# Shaping a minibinder for SH3 domain-binding glutamic acid-rich-like protein

The surface this binder covers combines a serine-rich loop, a proline-rich loop and neighbouring helices dotted with charged side chains. It belongs to SH3 domain-binding glutamic acid-rich-like protein from Acanthomorphata, the spiny-rayed fishes.

Target sequence: MVIKVYIASSSGSVAVKKHQQEVVGFLEANRISFQEVDITMLEEQRLWMYRNIPQDRQPEKGNPLPPQIFNEDHYCGDYEDFFQSKENNTVFAFLGLSSQTSVKDSES

The starting 93-residue minibinder: EFRRMRRRVLRFLFRHEERFFEFLRRYRRERRRIRRIRSRRRRRRLEEELEAEYWQEFAELVLELGGSEEDFWFFFFNFSLDELYEILRRRRQ

In silico complex, binder last:
Amino acid sequence: MVIKVYIASSSGSVAVKKHQQEVVGFLEANRISFQEVDITMLEEQRLWMYRNIPQDRQPEKGNPLPPQIFNEDHYCGDYEDFFQSKENNTVFAFLGLSSQTSVKDSES
Amino acid sequence: EFRRMRRRVLRFLFRHEERFFEFLRRYRRERRRIRRIRSRRRRRRLEEELEAEYWQEFAELVLELGGSEEDFWFFFFNFSLDELYEILRRRRQ
Repeated sequence: MVIKVYIASSSGSVAVKKHQQEVVGFLEANRISFQEVDITMLEEQRLWMYRNIPQDRQPEKGNPLPPQIFNEDHYCGDYEDFFQSKENNTVFAFLGLSSQTSVKDSES
Repeated sequence: EFRRMRRRVLRFLFRHEERFFEFLRRYRRERRRIRRIRSRRRRRRLEEELEAEYWQEFAELVLELGGSEEDFWFFFFNFSLDELYEILRRRRQ
């Protein structure tokens, strides 16, 4: 299982930069294996992100903004969803991870 | 290529200057109201929500005015809403 976090490495949005760091920082602190997917340079990655968010979870207006969190091809949620899962102490369920007994090694 | 794309999106911004300036002025007004809130935590949260809302509306405005998704993402990656406001404000002086 691979957690993917879609991020913008460059943005004029302070909120987006902060939200991305909060998500990534949490995953690192909890030793959850993940991959950052940078949408800044690659249209292909932006299109994939856009197409793989379920239609009923897309924003009513505009574009879905980073960070966007996936487990493989399954959409977990955006920053607000992640934040709520932290508040409810359900982050592992939010990420689609069962117990913490899973081995989490990065592929090198 | 970055400089060519920057010139293109700024040309687009200037072509529709009245619409973009009215939009960005509204953003600035709303942000000023939020900055008067005494609670630092609540103020910060509302500023983040406002910024996200206005970026989503900006994307809609870009498409409405004939811009592309790529134009929106270039703005989003390379400018803040405040910078865009200032670019247009200075041009009007």

All structures and outcomes here come from computer models of the pair, not from measurements. Each candidate is made from, and compared with, the best design so far, called the reference. Mutated residues are always the binder's, and their contact partners are the target's.

## 1. What does Phe77Trp do?

The binder's Phe77 nestles among the target's Ala8, Ser10, Ile39, Thr40 and Arg46. The mutation is predicted to be very damaging, leaving no reliable binding arrangement. Tryptophan may be too large for this pocket.

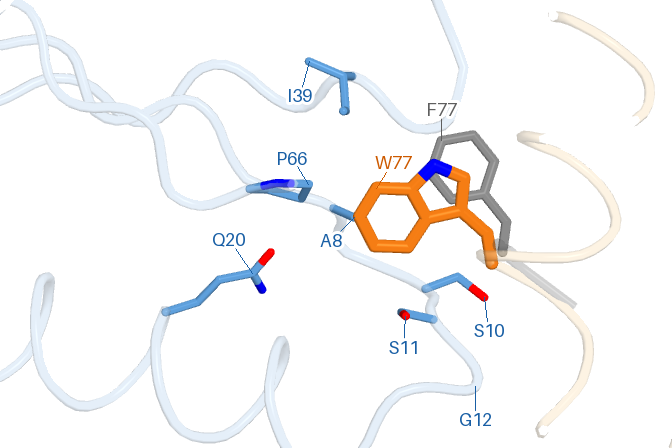
Phe77Trp overlaid on the reference pose, with the old side chain gray, the new one orange and target residues, including Ala8 and Ile39, blue. Each close-up shows one of several predicted models, with close polar atoms joined by dashes; the discussion ignores those that don't recur across predictions.

## 2. How do Glu57Ile and Phe77Ile fare?

Glu57 grazes the target's Lys61, while Phe77 occupies the pocket just described. The modelled interface deteriorates, and the binder's placement becomes uncertain. Isoleucine may fill the pocket less well than a flat ring, though either mutation could be responsible.

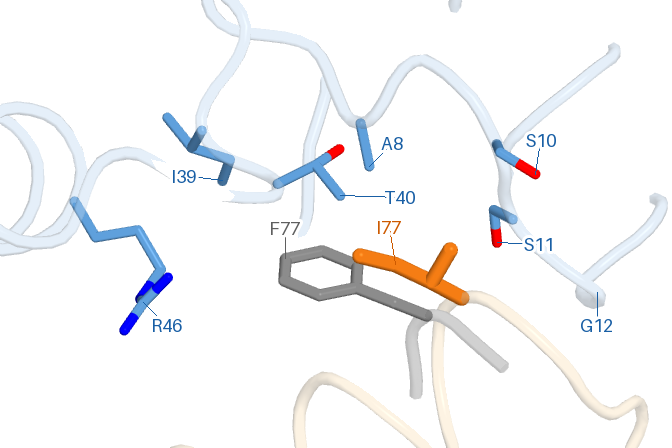
Phe77Ile beside target Ala8, Ile39 and Arg46.

## 3. What follows from Glu48Gly and Gln56Trp?

Glu48 forms a salt bridge with the target's Lys18 and a hydrogen bond with His19; Gln56 rests against Leu65. This candidate is expected to be a much weaker binder, with no dependable pose. Glycine cannot make those side-chain bonds, and tryptophan may crowd the proline-rich loop.

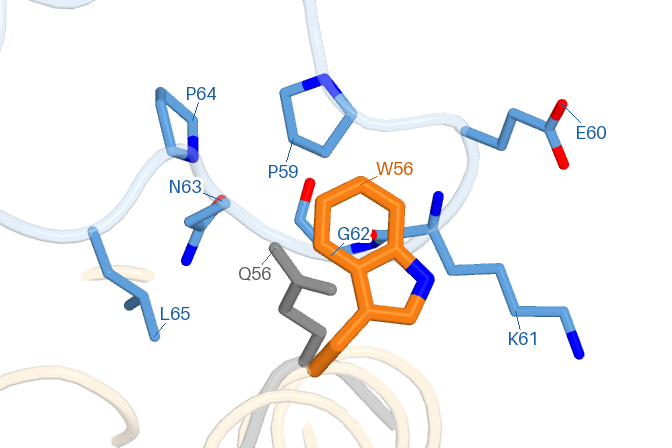
Gln56Trp overlaid on the reference pose, near target Pro59 and Leu65.

## 4. What about Glu51Tyr, Glu70Arg and Phe77Thr?

Glu51 hydrogen-bonds to the target's Ser13 and the backbone of Val14 and Ala15. Glu70 has no lasting partner, and Phe77 fills its pocket. The modelled interface deteriorates sharply, and no clear pose emerges. Losing Glu51's bonds, Phe77's ring or both could explain it.

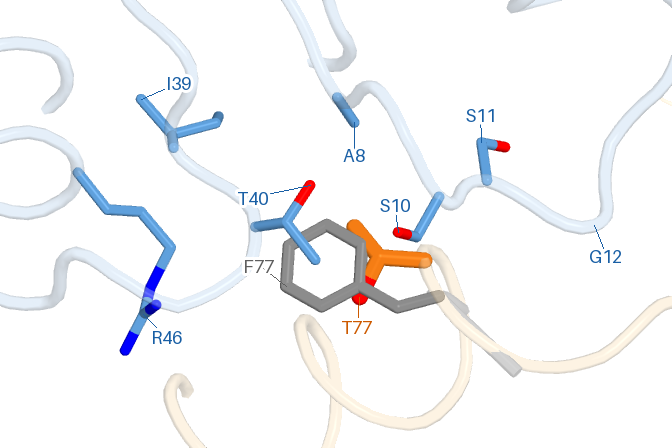
Phe77Thr among target Ser10, Ile39 and Thr40.

## 5. Where do Gln56Arg and Phe72Gln lead?

Both original residues lean on the target's Leu65, and Phe72 also meets Asn63. The modelled interface improves, making this the reference. Arg56 reaches Pro59 as well as Leu65, Gln72 hydrogen-bonds to Asn63, and the binder's Glu60 gains a hydrogen bond to the backbone of Gly62. Together they seem to hold this loop more fully.

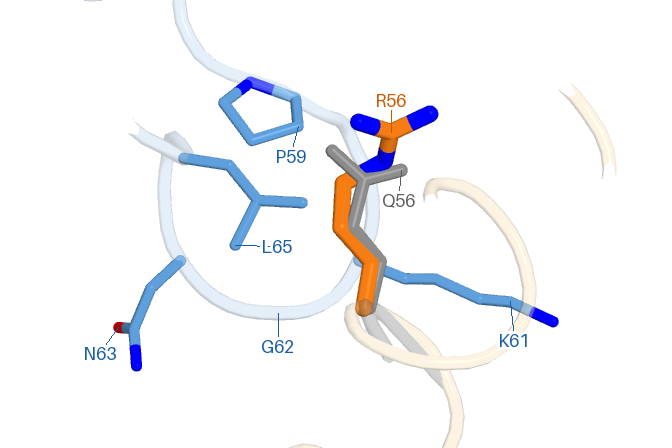
Gln56Arg alongside target Pro59 and Leu65.

## 6. What comes of Arg45Asn, Glu48His and Ala52Trp?

In the reference, Arg45 pairs with the target's Glu80 and touches Phe83, Glu48 bonds to Lys18 and His19, and Ala52 brushes Leu65. The combination is predicted to be damaging. Trp52 reaches His19 and Glu80, and His48 lies against Ala15 and Lys18, but Asn45 disengages. The lost salt bridges probably outweigh the added packing.

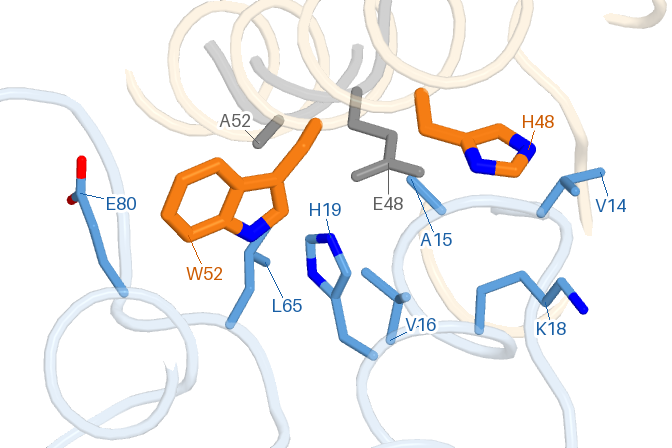
Glu48His and Ala52Trp facing target Lys18, His19 and Glu80.

## 7. Do Arg56Met and Glu69Leu change the picture?

Arg56 lies against the target's Pro59 and Leu65, while Glu69 has no consistent contact in this reference. A weaker binder is expected. Met56 keeps both partners, Leu69 skims Asn63, and the binder's Trp73 gains Met49, so the contacts offer no clear explanation.

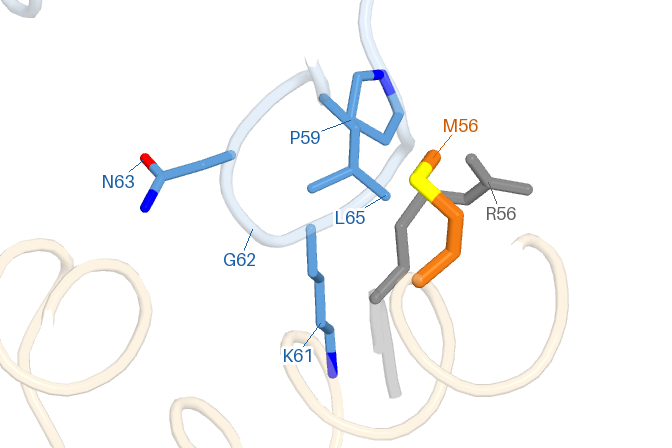
Arg56Met near target Pro59 and Leu65.

## 8. How do Arg56Val and Phe79Tyr compare?

Arg56 again starts on the target's Pro59 and Leu65, and Phe79 only just reaches Gly12. The pair is predicted to be highly damaging, and the binder cannot be placed with confidence. Valine's short reach and poor fit to helices may contribute, though Tyr79 could too.

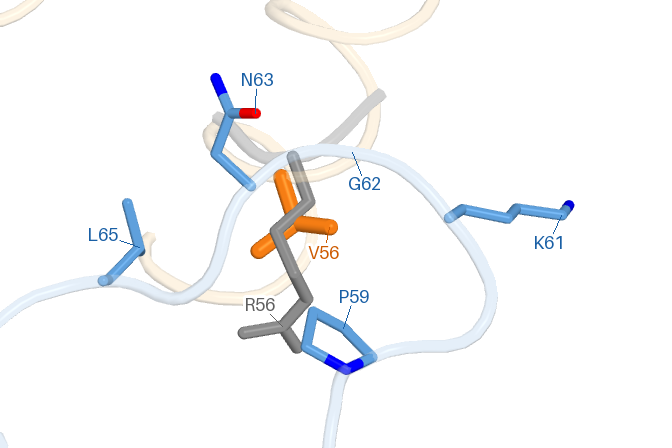
Arg56Val with target Pro59, Asn63 and Leu65.

## 9. What happens with Phe2Arg and Gln72Phe?

Phe2 has no regular target contact, whereas Gln72 hydrogen-bonds to Asn63. Here the modelled interface deteriorates. Arg2 remains unengaged, and Phe72 settles against Asn63 and Leu65, perhaps a poor trade for the hydrogen bond in this setting.

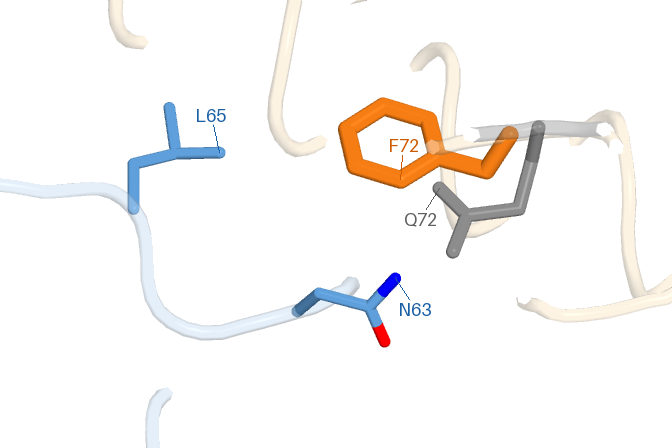
Gln72Phe next to target Asn63 and Leu65.

## 10. What does Gln72Phe do alone?

Only Gln72, the partner of the target's Asn63, changes this time. The candidate is expected to be a weaker binder. Phe72 makes just glancing contact with Asn63 and Leu65, and the binder's Trp73 loses Asn63. This reference prefers glutamine, plausibly for its hydrogen bond.

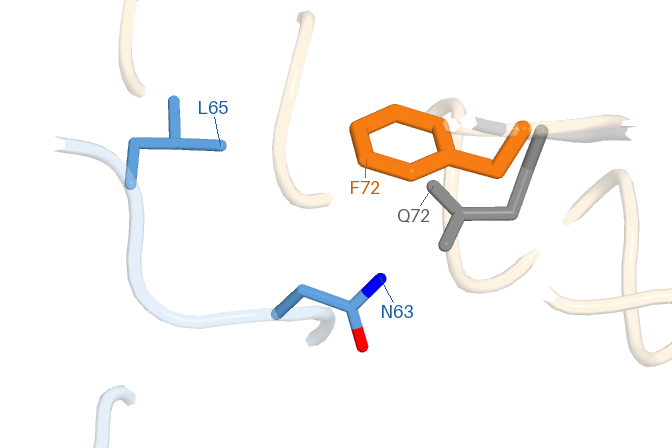
Gln72Phe and the target's Asn63 and Leu65.

## 11. How about Arg56Glu, Gln72Phe and Asn78Tyr?

Arg56 contacts the target's Pro59 and Leu65, Gln72 bonds to Asn63, and Asn78 grazes Ser10. The modelled interface deteriorates severely, with no trustworthy pose. Reversing the charge at position 56 or adding bulk at 78 may compound the cost of losing Gln72.

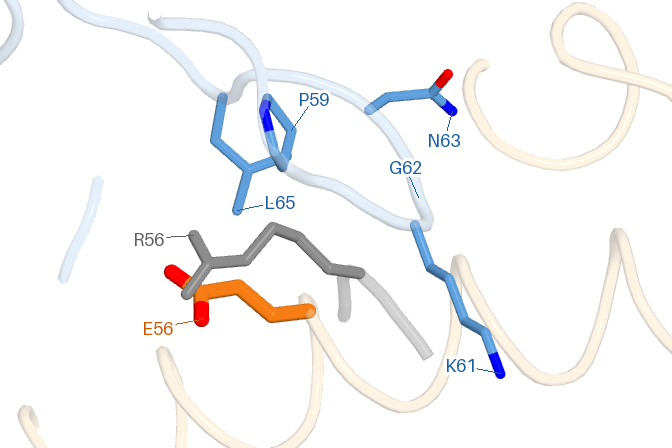
Arg56Glu near target Pro59, Lys61 and Leu65.

## 12. What is the effect of Glu49Arg?

Glu49 sits close to another negative charge, the target's Glu80. The mutation is predicted to be advantageous and joins the reference. Arg49 makes only faint contact with Glu80, so the benefit probably comes from replacing repulsion with loose attraction.

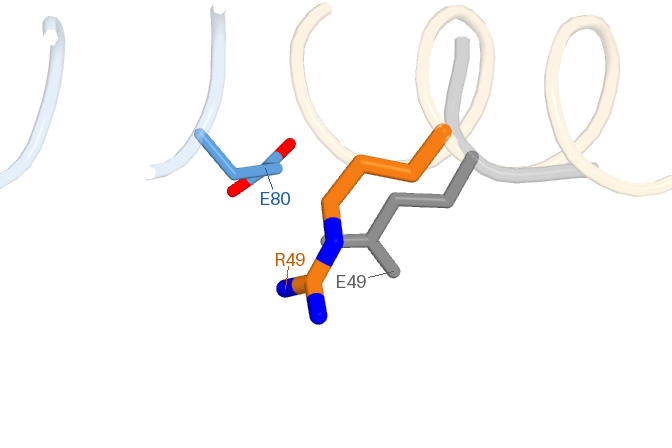
Glu49Arg opposite target Glu80.

## 13. Does Glu60Asp make a difference?

Glu60 rests on the target's Lys61. The swap is predicted to be tolerated, with essentially no change, and the reference stays. The shorter Asp60 lightly touches Lys61 and Gly62, and the binder's Phe79 loses a backbone hydrogen bond to Gly12. Neither shift appears to matter much.

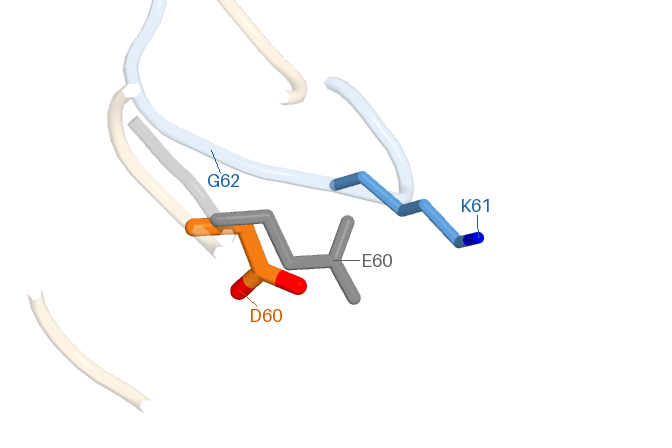
Glu60Asp beside target Lys61 and Gly62.

## 14. What do Glu60Gln, Glu69Tyr and Trp73Arg bring?

Glu60 touches the target's Lys61, and both Glu69 and Trp73 hydrogen-bond to Tyr50. Trp73 also spreads across Ile39, Arg46, Asn63 and Pro66. A far weaker binder is expected, and the model finds no convincing pose. Putting a positive charge beside Arg46 in place of a broad ring is a likely cause, though it is not tested alone.

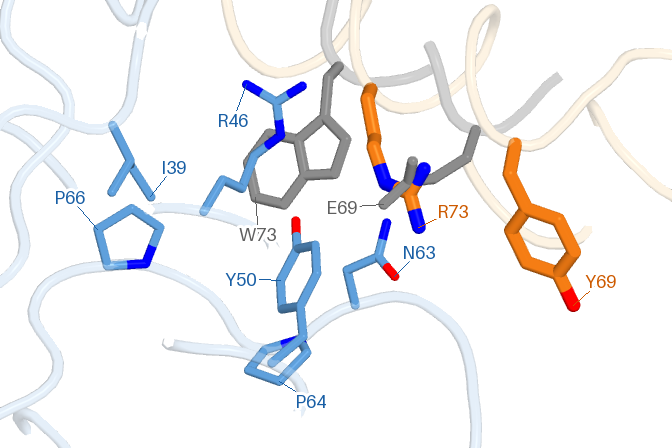
Trp73Arg and Glu69Tyr around target Ile39, Arg46 and Tyr50.

## 15. How does Glu48Asn play out?

Glu48 touches the target's Ala15 and bonds to Lys18 and His19. This single mutation is predicted to be severely damaging. Asn48 retains only Ala15, and a new hydrogen bond from the binder's Glu69 to Asn63 does not compensate. Glutamate's charge and reach seem important here.

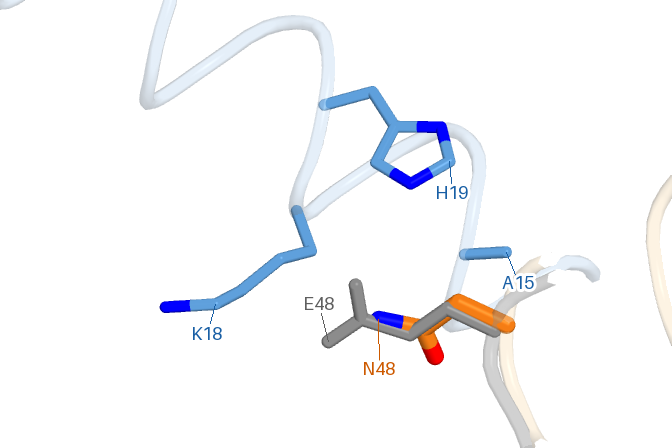
Glu48Asn facing target Ala15, Lys18 and His19.

## 16. What results from Arg41Glu, Ala52Val and Gln72Phe?

Arg41 has no stable partner, Ala52 brushes the target's Leu65, and Gln72 bonds to Asn63. The modelled interface improves greatly, and this candidate becomes the reference.

Glu41 stays unengaged, Val52 lightly touches Ala15, Val16, His19 and Leu65, and Phe72 lies against Asn63 and Leu65. Nearby, the binder's Ala59 and Glu69 pick up Asn63, while its Trp73 trades Asn63 for Leu65. Valine may fill a small gap and help the ring settle. Since Gln72Phe alone is unfavourable in an earlier reference, context seems to matter, but no single mutation can take the credit.

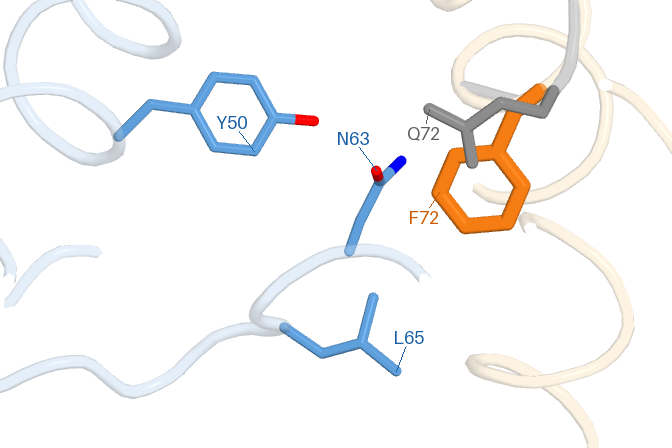
Gln72Phe with target Tyr50, Asn63 and Leu65.

## What does this target want from a binder?

Candidate 16 is the best design overall, carrying Arg41Glu, Glu49Arg, Ala52Val and Gln56Arg, with the original Phe72 restored. Its interface is modelled with confidence, and it is expected to be a much stronger binder than the start.

Final sequence: EFRRMRRRVLRFLFRHEERFFEFLRRYRRERRRIRRIRSRERRRRLEERLEVEYWREFAELVLELGGSEEDFWFFFFNFSLDELYEILRRRRQ

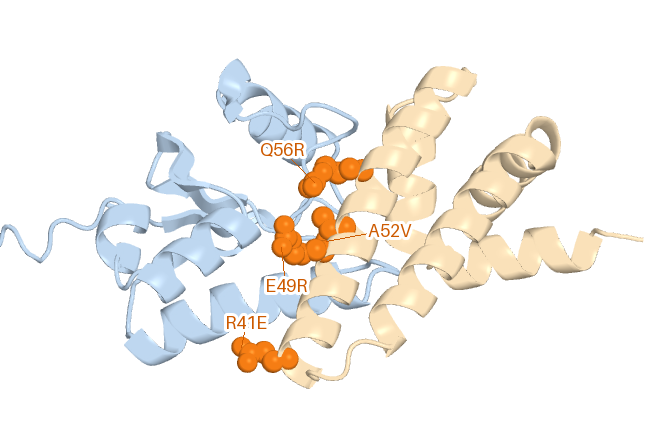
The final complex, with the target pale blue, the binder pale orange and side chains that differ from the start as orange spheres.

The predictions favor an aromatic core on the binder's third helix. Phe77 fills the pocket by the target's Ile39, Trp73 lies against Tyr50 and Pro66, and Phe76, never varied, spans both loops. Position 72 can suit glutamine or phenylalanine, apparently depending on the rest of the design.

On the binder's second helix, they favor complementary charge and hydrogen bonding: Glu48 for the target's Lys18 and His19, Glu51 for Ser13 and the adjoining backbone, and Arg49 for Glu80, a salt bridge in the final model. The best design also has a compact valine at 52 and a long arginine at 56 near the target's Leu65, though neither is tested alone.

The clearest things to avoid, by these predictions, are a larger ring at 77, a short neutral side chain at 48 and a negative charge at 49. Candidates that replace Glu51, Arg56 or Trp73, or shrink Phe77, also fare worse, but always alongside other mutations.